# Shaping a nanobody against a PadR family regulator

The starting design is a 124-residue nanobody directed at a putative PadR family transcriptional regulator from Actinomycetes. All structures and binding effects here are computed predictions, not measurements.

Target: MADQTWPGDWLRGPLVLAVMRILLDGPTYGYAIGTRLEEAGLGSIKGGTLYPLLSRLDASGLVVTQWEQGEGGPGRKYFELTPEGRADFAARSAQWCEFARLTTTFIGEAGS

Starting nanobody: QVKLEESGGGLVQAGGSLRLSCAASERTAVSLDMAWFRQAPGAEREFVAVITSTRGITYYADSVKGRFTISRDNAKVTVYLQMNNLKREDTAVYFCAVEDSERGDNINDRFGYWGQGTQVTVSS

The two are predicted to dock like this:
């Protein structure tokens, strides 16, 4: 990690996309999502931010939140994209990437 | 800080019923999973039931399936445990718990906010 902490308002838009990107690789647990976000350079995202975001995705039908079945009861809490979630990610990530490309180019012109 | 207040415990004959309630102090609890655990004398605290925040999906320990029902009322920020066909082995202190977003993902490690407990005693 580059020891960078990004301004919080920069993450507001893309954080949901980053979480959904992680879930494209399959169902996983909250700890693993947090670890993947940090490894991607997005900083240490607290559960107080991550879980309400996941809950909103669940309420919108884009993610399902479930407790895995284990011995004698549930095991771990996991998250999985729905087919609607995969479609939403594809559309919104394409839009975000184009916006980011244009913004970066425009802002960078001031240095050249 | 979420503070939790359980009620509804007591003495009941085997085969009887009780309904436990647990009110949370903060509305933020409505976005979090809520659960019941129990602890018999000399035993470790064990999972009883959990209900998810968004879809109200319920999961139970095998020992209580079919007899206990967890439910929640988000307007009152309250979780309930309806306990039917009670058995002597259900005797325990019952604890209400709310999910702590900063903890691990395992059912036994996920909950960080706890009530003081309410005693349920099932007589033969």
């Amino acid at each position: 990690m580059a020891d960078q902490t990004w301004p919080g308002d920069w993450l507001r838009g893309p954080l949901v996309l980053a979480v959904m990107r992680i879930l494209l690789d399959g169902p996983t647990y909250g700890y693993a999502i947090g670890t993947r976000l940090e490894e991607a350079g997005l900083g240490s995202i607290k559960g107080g931010t991550l879980y309400p975001l996941l809950s909103r995705l669940d309420a919108s039908g884009l993610v399902v939140t479930q407790w895995e079945q284990g011995e004698g009861g549930p095991g771990r809490k996991y998250f999985e994209l729905t087919p609607e979630g995969r479609a939403d990610f594809a559309a919104r990530s394409a839009q975000w990437c184009e916006f980011a490309r244009l913004t970066t180019t425009f802002i960078g012109e001031a240095g050249s | 800080q979420v503070k939790l207040e359980e009620s509804g415990g007591g003495l009941v004959q085997a085969g009887g019923s009780l309904r436990l309630s647990c009110a949370a102090s903060e509305r933020t609890a409505v976005s979090l999973d809520m659960a019941w655990f129990r602890q018999a004398p000399g035993a470790e605290r064990e999972f009883v039931a959990v209900i998810t925040s968004t879809r109200g999906i319920t999961y139970y320990a095998d020992s209580v399936k079919g007899r206990f029902t967890i439910s929640r009322d988000n307007a009152k920020v309250t979780v309930y445990l309806q306990m039917n066909n009670l058995k002597r082995e259900d005797t325990a202190v019952y604890f209400c718990a709310v999910e702590d977003s900063e903890r691990g993902d395992n059912i036994n490690d996920r909950f960080g906010y706890w009530g003081q407990g309410t005693q349920v005693t099932v007589s033969s």

Numbering is sequential along each chain and follows no antibody scheme. The nanobody's binding loops, CDR1 to CDR3, lie across the target's strands and neighboring helices. Its Val50, Tyr59, Ile107, Arg110 and Phe111 gather around target Trp67. Its Asp33 and Glu99 form salt bridges with target Lys77, while its Asp105 reaches target Gly30, Tyr31 and Tyr51.

Each candidate carries substitutions in the nanobody and is compared with the current lead, initially this design.

## 1. What do Leu32 to Lys in CDR1 and Arg110 to Leu in CDR3 do?

The candidate is predicted to bind worse. Neither residue at position 32 touches the target steadily. Leu110 keeps arginine's contact with target Trp67 but loses its packing and hydrogen bond with Tyr51, suggesting that this spot prefers a long, polar side chain.

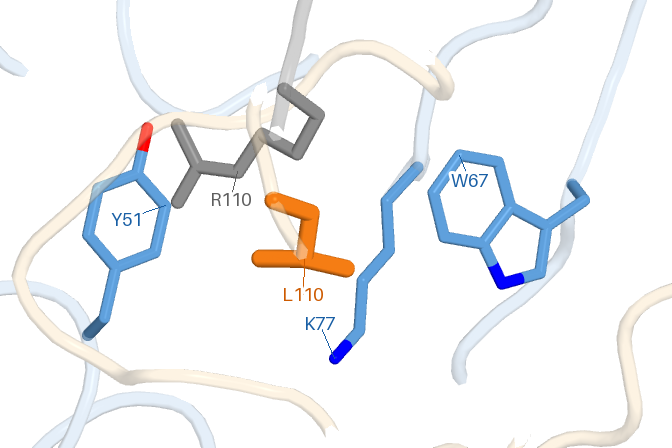
Arg110 to Leu near target Tyr51, Trp67 and Lys77, with the old side chain gray, the new one orange and target residues blue. These views use one predicted model apiece and draw its polar contacts as dashes; some don't hold up in repeat predictions, and the text doesn't count them.

## 2. How do Ile57 to Arg in CDR2 and Asn106 to Glu in CDR3 fare?

Predicted binding is stronger, and this candidate becomes the current lead. Both original residues only graze the target. Arg57 now lies against target Gln66, and Glu106 forms a salt bridge with target Arg76. Greater reach and complementary charge plausibly help, though neither substitution is tested alone.

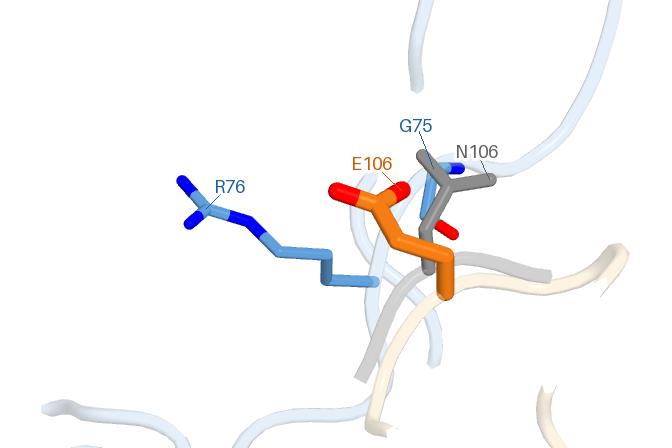
Asn106 to Glu beside target Gly75 and Arg76.

## 3. What follows from Asp33 to Leu in CDR1, with Asp105 to Trp and Arg110 to Trp in CDR3?

The candidate is predicted to bind far worse, and its placement is unreliable. In the lead, Asp33 pairs with target Lys77, Asp105 hydrogen-bonds to the target backbone, and Arg110 bonds to target Tyr51. Hydrophobic replacements probably cannot satisfy these polar partners.

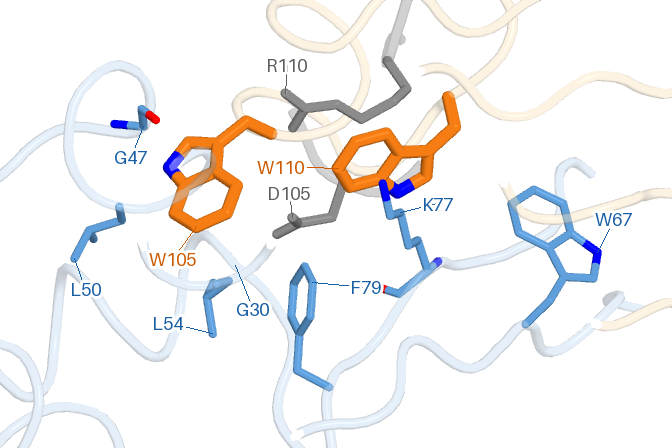
Asp105 to Trp and Arg110 to Trp amid target Gly30, Trp67 and Lys77.

## 4. What about Glu106 to Asp and Ile107 to Tyr in CDR3?

Predicted binding is weaker. Aspartate keeps the charge but seems too short for the salt bridge to target Arg76. Tyr107 retains isoleucine's contacts and adds a hydrogen bond to the backbone of target Gly72, while the nanobody's Asp62 loses its own bond there.

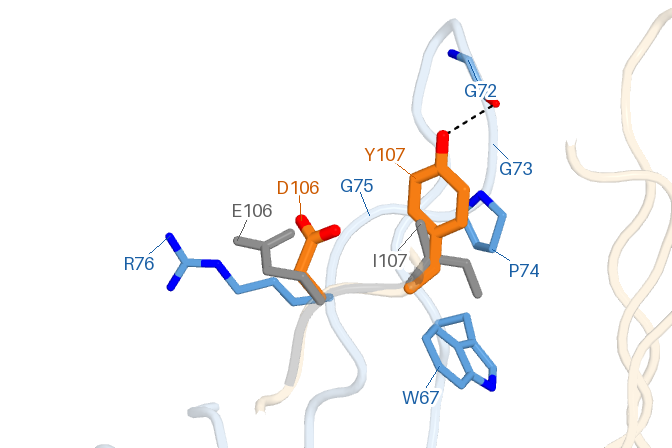
Ile107 to Tyr and Glu106 to Asp near target Trp67, Gly72 and Arg76.

## 5. How does CDR3 respond to Arg110 to Met and Phe111 to Trp?

The pair is computed to be unfavorable. Met110 stays against target Trp67 but gives up Tyr51. Trp111 loses phenylalanine's contact with Trp67, and the nanobody's Asp33 no longer hydrogen-bonds to that ring. The larger side chain may fit poorly here.

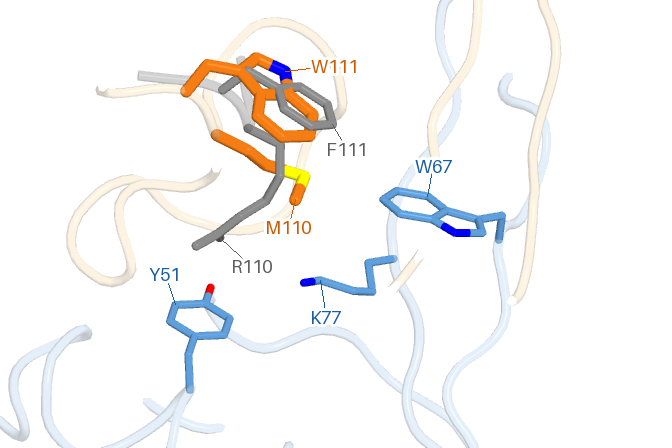
Arg110 to Met and Phe111 to Trp near target Tyr51, Trp67 and Lys77.

## 6. What comes of Thr54 to Ile in CDR2 and Ile107 to Phe in CDR3?

This candidate is predicted to bind more weakly. Ile54 still touches target Asp58, but has no hydroxyl to offer that acid, a possible mismatch. Phe107 keeps isoleucine's contacts with target Trp67, Pro74 and Gly75, while the nanobody's Asp62 parts from target Gly72.

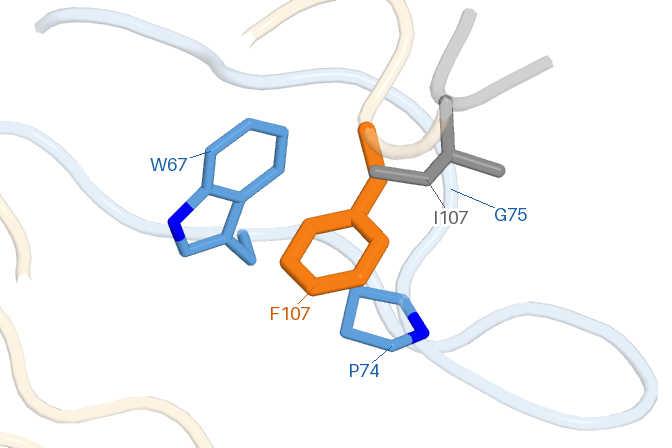
Ile107 to Phe beside target Trp67, Pro74 and Gly75.

## 7. What happens with Val50 to Met in CDR2, plus Ser101 to Asp and Asp105 to Thr in CDR3?

These are predicted to diminish binding greatly, leaving no dependable model of the complex. In the lead, Val50 rests on target Trp67 and Ser101 only skims the surface. Threonine lacks the charge with which Asp105 meets its hydrogen-bond partners, a plausible cause among several.

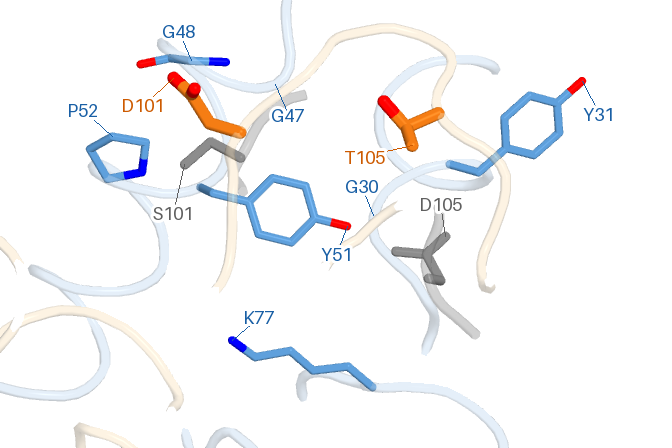
Asp105 to Thr and Ser101 to Asp, overlaid on the lead's pose near target Gly30, Tyr31 and Tyr51.

## 8. Where do Glu106 to Gly and Ile107 to Phe take CDR3?

The candidate is predicted to bind worse. Phe107 again preserves isoleucine's contacts, but glycine has no side chain to pair with target Arg76. As with aspartate, shortening position 106 may be the cost.

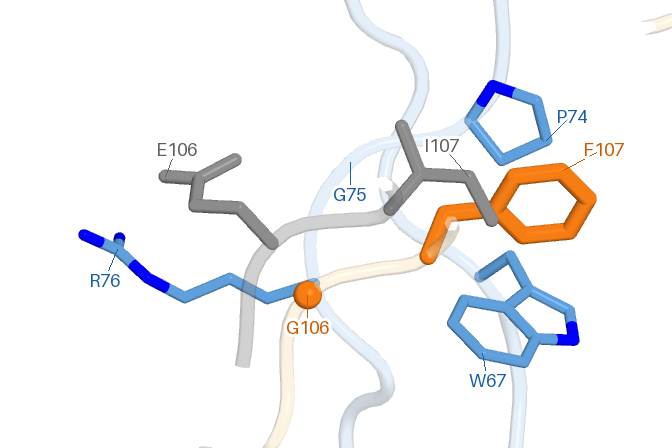
Ile107 to Phe and Glu106 to Gly near target Trp67, Pro74 and Arg76.

## 9. What is the effect of Tyr59 to Phe in CDR2 and Glu102 to Ile in CDR3?

Predicted binding is much weaker, and the nanobody shifts position. Phe59 keeps its packing but lacks the hydroxyl that bonds to the backbone of target Trp67. Ile102 trades glutamate's backbone bond at target Gly48 for contact with Leu50, and the nanobody's Asp105 loses its bond to target Tyr51.

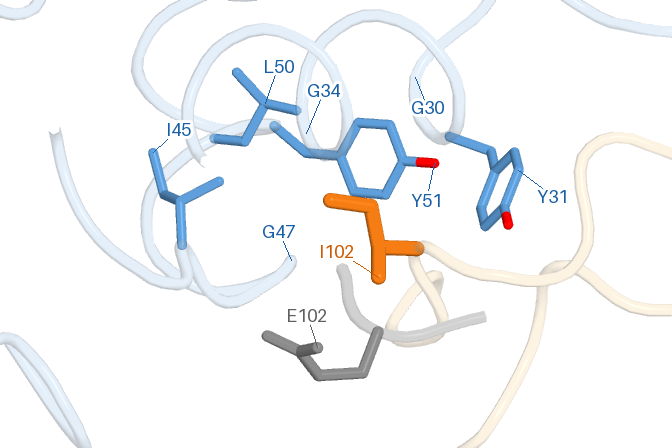
Glu102 to Ile near target Gly47, Leu50 and Tyr51, with the old binder overlaid on the new pose.

## 10. How do Glu99 to Tyr and Asp105 to Val play out in CDR3?

They are computed to be strongly unfavorable, and the pose becomes uncertain. Neutral tyrosine cannot reproduce Glu99's salt bridge with target Lys77, and valine's side chain cannot accept Asp105's hydrogen bonds. Both losses probably matter.

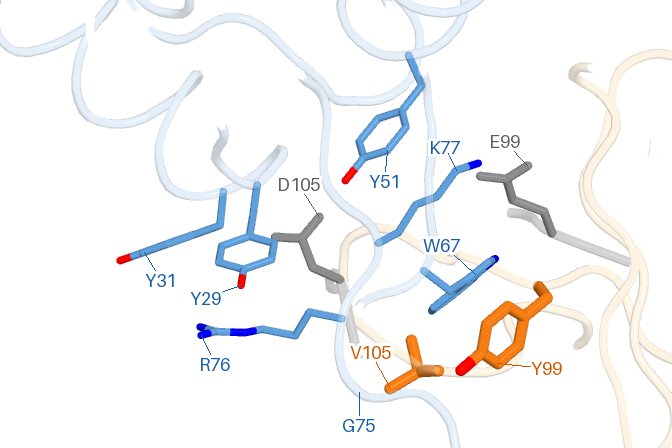
Asp105 to Val and Glu99 to Tyr, overlaid on the lead's pose near target Tyr31, Tyr51 and Lys77.

## 11. And if Asp105 to Val comes with Ser31 to Asn in CDR1?

The candidate is predicted to bind worse. Position 31 only brushes target Ser55 either way. Val105 keeps the backbone bond to target Lys77 but loses the hydrogen bonds to Gly30, Tyr31 and Tyr51, the likely cause. The drop is smaller than in the previous candidate, suggesting that Glu99 matters too.

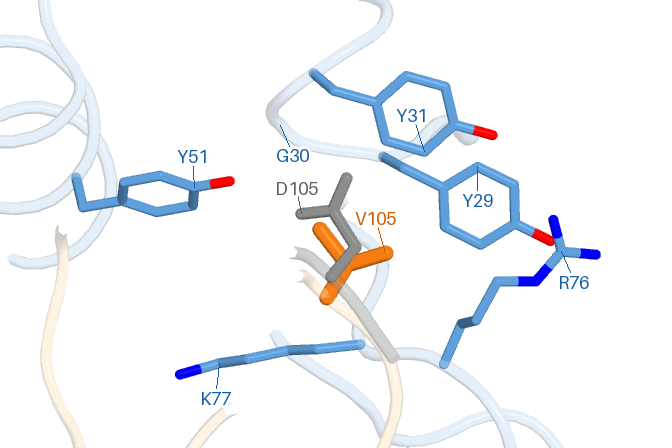
Asp105 to Val beside target Gly30, Tyr31, Tyr51 and Lys77.

## 12. What do Ser101 to Thr and Arg110 to Leu bring to CDR3?

The candidate is predicted to bind far more weakly. Thr101 gains packing against target Tyr51, while Leu110 loses arginine's hold on it. The nanobody's Asp33 and Tyr59 also lose their hydrogen bonds to target Trp67, so the disturbance appears to spread.

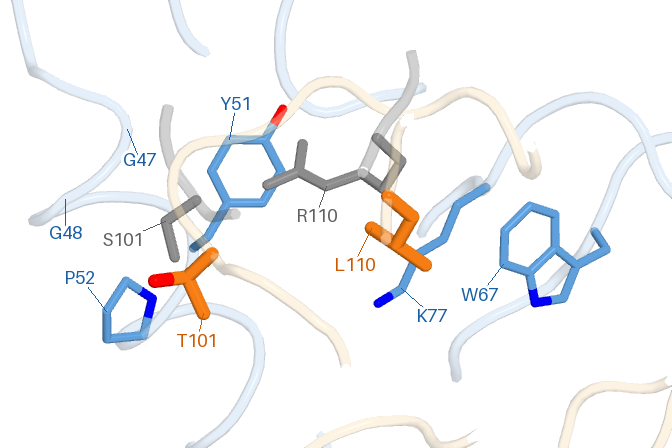
Arg110 to Leu and Ser101 to Thr near target Tyr51, Trp67 and Lys77.

## 13. How does Thr54 to Ser in CDR2 combine with Ile107 to Phe?

The pair is predicted to boost binding and becomes the current lead. Ser54 hydrogen-bonds to target Asp58, where the previous lead's threonine only packs. Phe107 keeps the usual contacts, and the nanobody's Arg57 gains a bond to target Gln66. Candidate 6 differs only in having Ile54, so serine is favored over isoleucine, probably for its small size and hydroxyl.

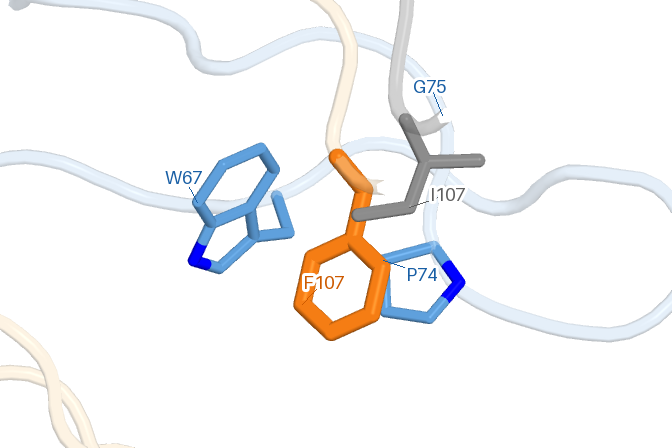
Ile107 to Phe next to target Trp67, Pro74 and Gly75.

## 14. What results from Arg103 to Phe, Asp105 to Tyr and Glu106 to Tyr in CDR3?

Predicted binding is far weaker, with no trustworthy pose. Arg103 has little contact to lose, but Asp105 carries a hydrogen-bond network and Glu106 lies against target Arg76. Bulky rings probably suit those polar sites poorly.

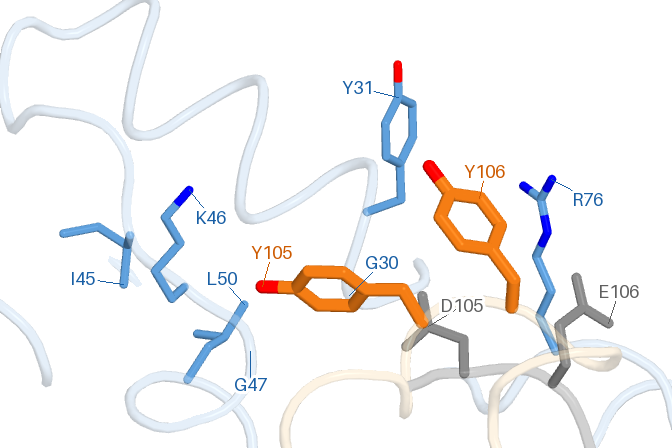
Asp105 to Tyr and Glu106 to Tyr near target Gly30, Tyr31 and Arg76.

## 15. What about Asp105 to Gly and Phe107 to Leu in CDR3?

The candidate is predicted to bind much worse. Gly105 loses aspartate's whole network and only grazes target Tyr51. Leu107 still touches target Trp67 and Pro74 but drops the backbone bond to Gly75. Flexible glycine may loosen this stretch of the loop.

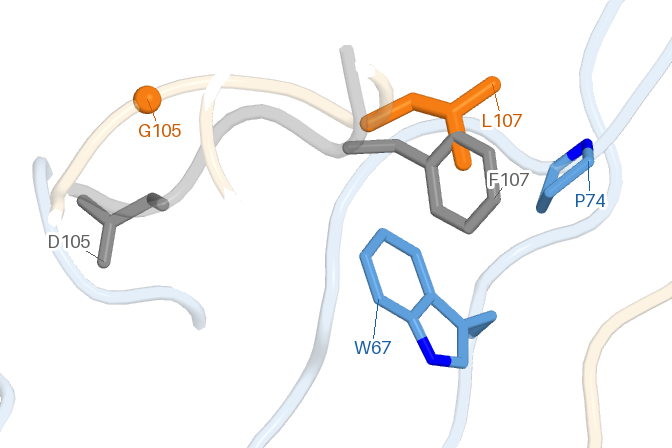
Asp105 to Gly and Phe107 to Leu with target Trp67 and Pro74, the old binder overlaid on the new pose.

## 16. How does Tyr59 to Phe fare alongside Ser101 to Ile in CDR3?

The combination is computed to be strongly unfavorable. Ile101 gains contact with target Pro52 as the nanobody's Glu102 loses it. Phe59 again forfeits the bond to target Trp67's backbone. Both Phe59 candidates drop steeply, which implicates the hydroxyl without isolating it.

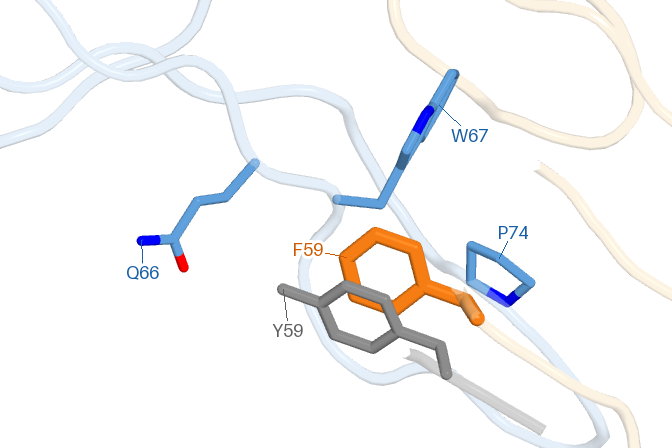
Tyr59 to Phe beside target Gln66, Trp67 and Pro74.

## 17. What do Asp33 to Glu in CDR1 and Ser101 to Asn in CDR3 do?

They are predicted to diminish binding sharply. Glu33 retains aspartate's bonds to target Trp67 and Lys77 and adds one to Thr65. Asn101, like serine, hardly meets the target, and the nanobody's Glu102 leaves target Pro52. These contacts do not explain so large a drop.

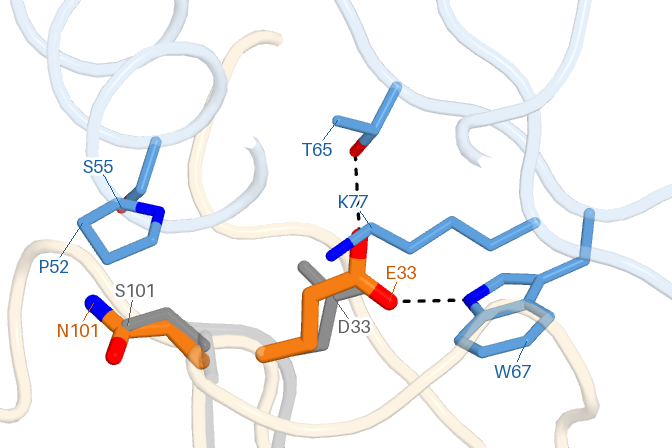
Asp33 to Glu and Ser101 to Asn near target Pro52, Thr65, Trp67 and Lys77.

## 18. What comes of Ser31 to Phe in CDR1, with Glu102 to Tyr and Arg110 to Lys in CDR3?

The candidate is predicted to bind more tightly and becomes the current lead. Phe31 packs against target Ala59, which serine only brushes. Tyr102 keeps contact with target Pro52 and adds Gly48. Lys110 stays on target Trp67 without arginine's close approach to the like-charged Lys77. Better packing and less repulsion could both contribute.

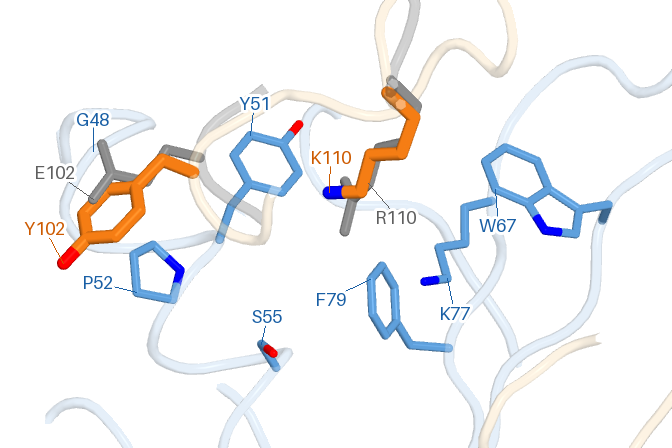
Arg110 to Lys and Glu102 to Tyr near target Gly48, Pro52, Trp67 and Lys77.

## What does this target want?

Candidate 18 is the best overall, with a confidently modelled interface and far stronger predicted binding than the start. It carries Phe31, Ser54, Arg57, Tyr102, Glu106, Phe107 and Lys110.

Final nanobody: QVKLEESGGGLVQAGGSLRLSCAASERTAVFLDMAWFRQAPGAEREFVAVITSSRGRTYYADSVKGRFTISRDNAKVTVYLQMNNLKREDTAVYFCAVEDSYRGDEFNDKFGYWGQGTQVTVSS

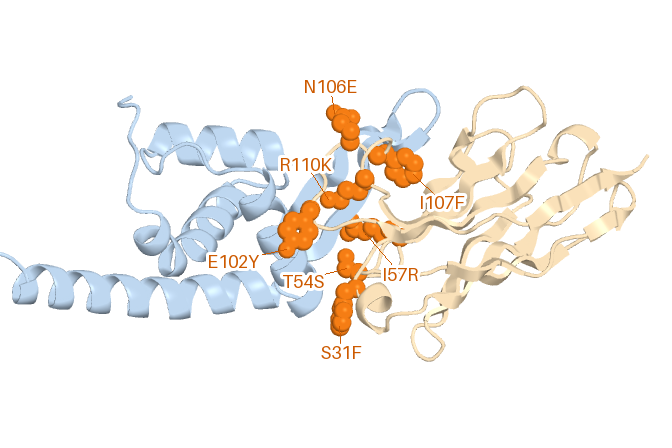
The whole final complex, with the target pale blue, the nanobody pale orange and side chains that differ from the start as orange spheres.

Because the substitutions come in groups, the lessons for single positions are inferences. The predictions favor acids at the target's polar center: Asp105 for Gly30, Tyr31 and Tyr51, Asp33 and Glu99 for Lys77, and the longer Glu106 beside Arg76. Around target Trp67, they favor Tyr59 with its hydroxyl, Phe107 and a long, basic residue at position 110. Toward the edges, they favor small, polar Ser54 at target Asp58, Arg57 at target Gln66, and aromatic rings at positions 31 and 102 against the helical surface.

They disfavor replacing Asp105, removing Tyr59's hydroxyl, shortening Glu106, making position 110 hydrophobic or enlarging Ser101. Added packing tends to pay only where the central polar contacts survive.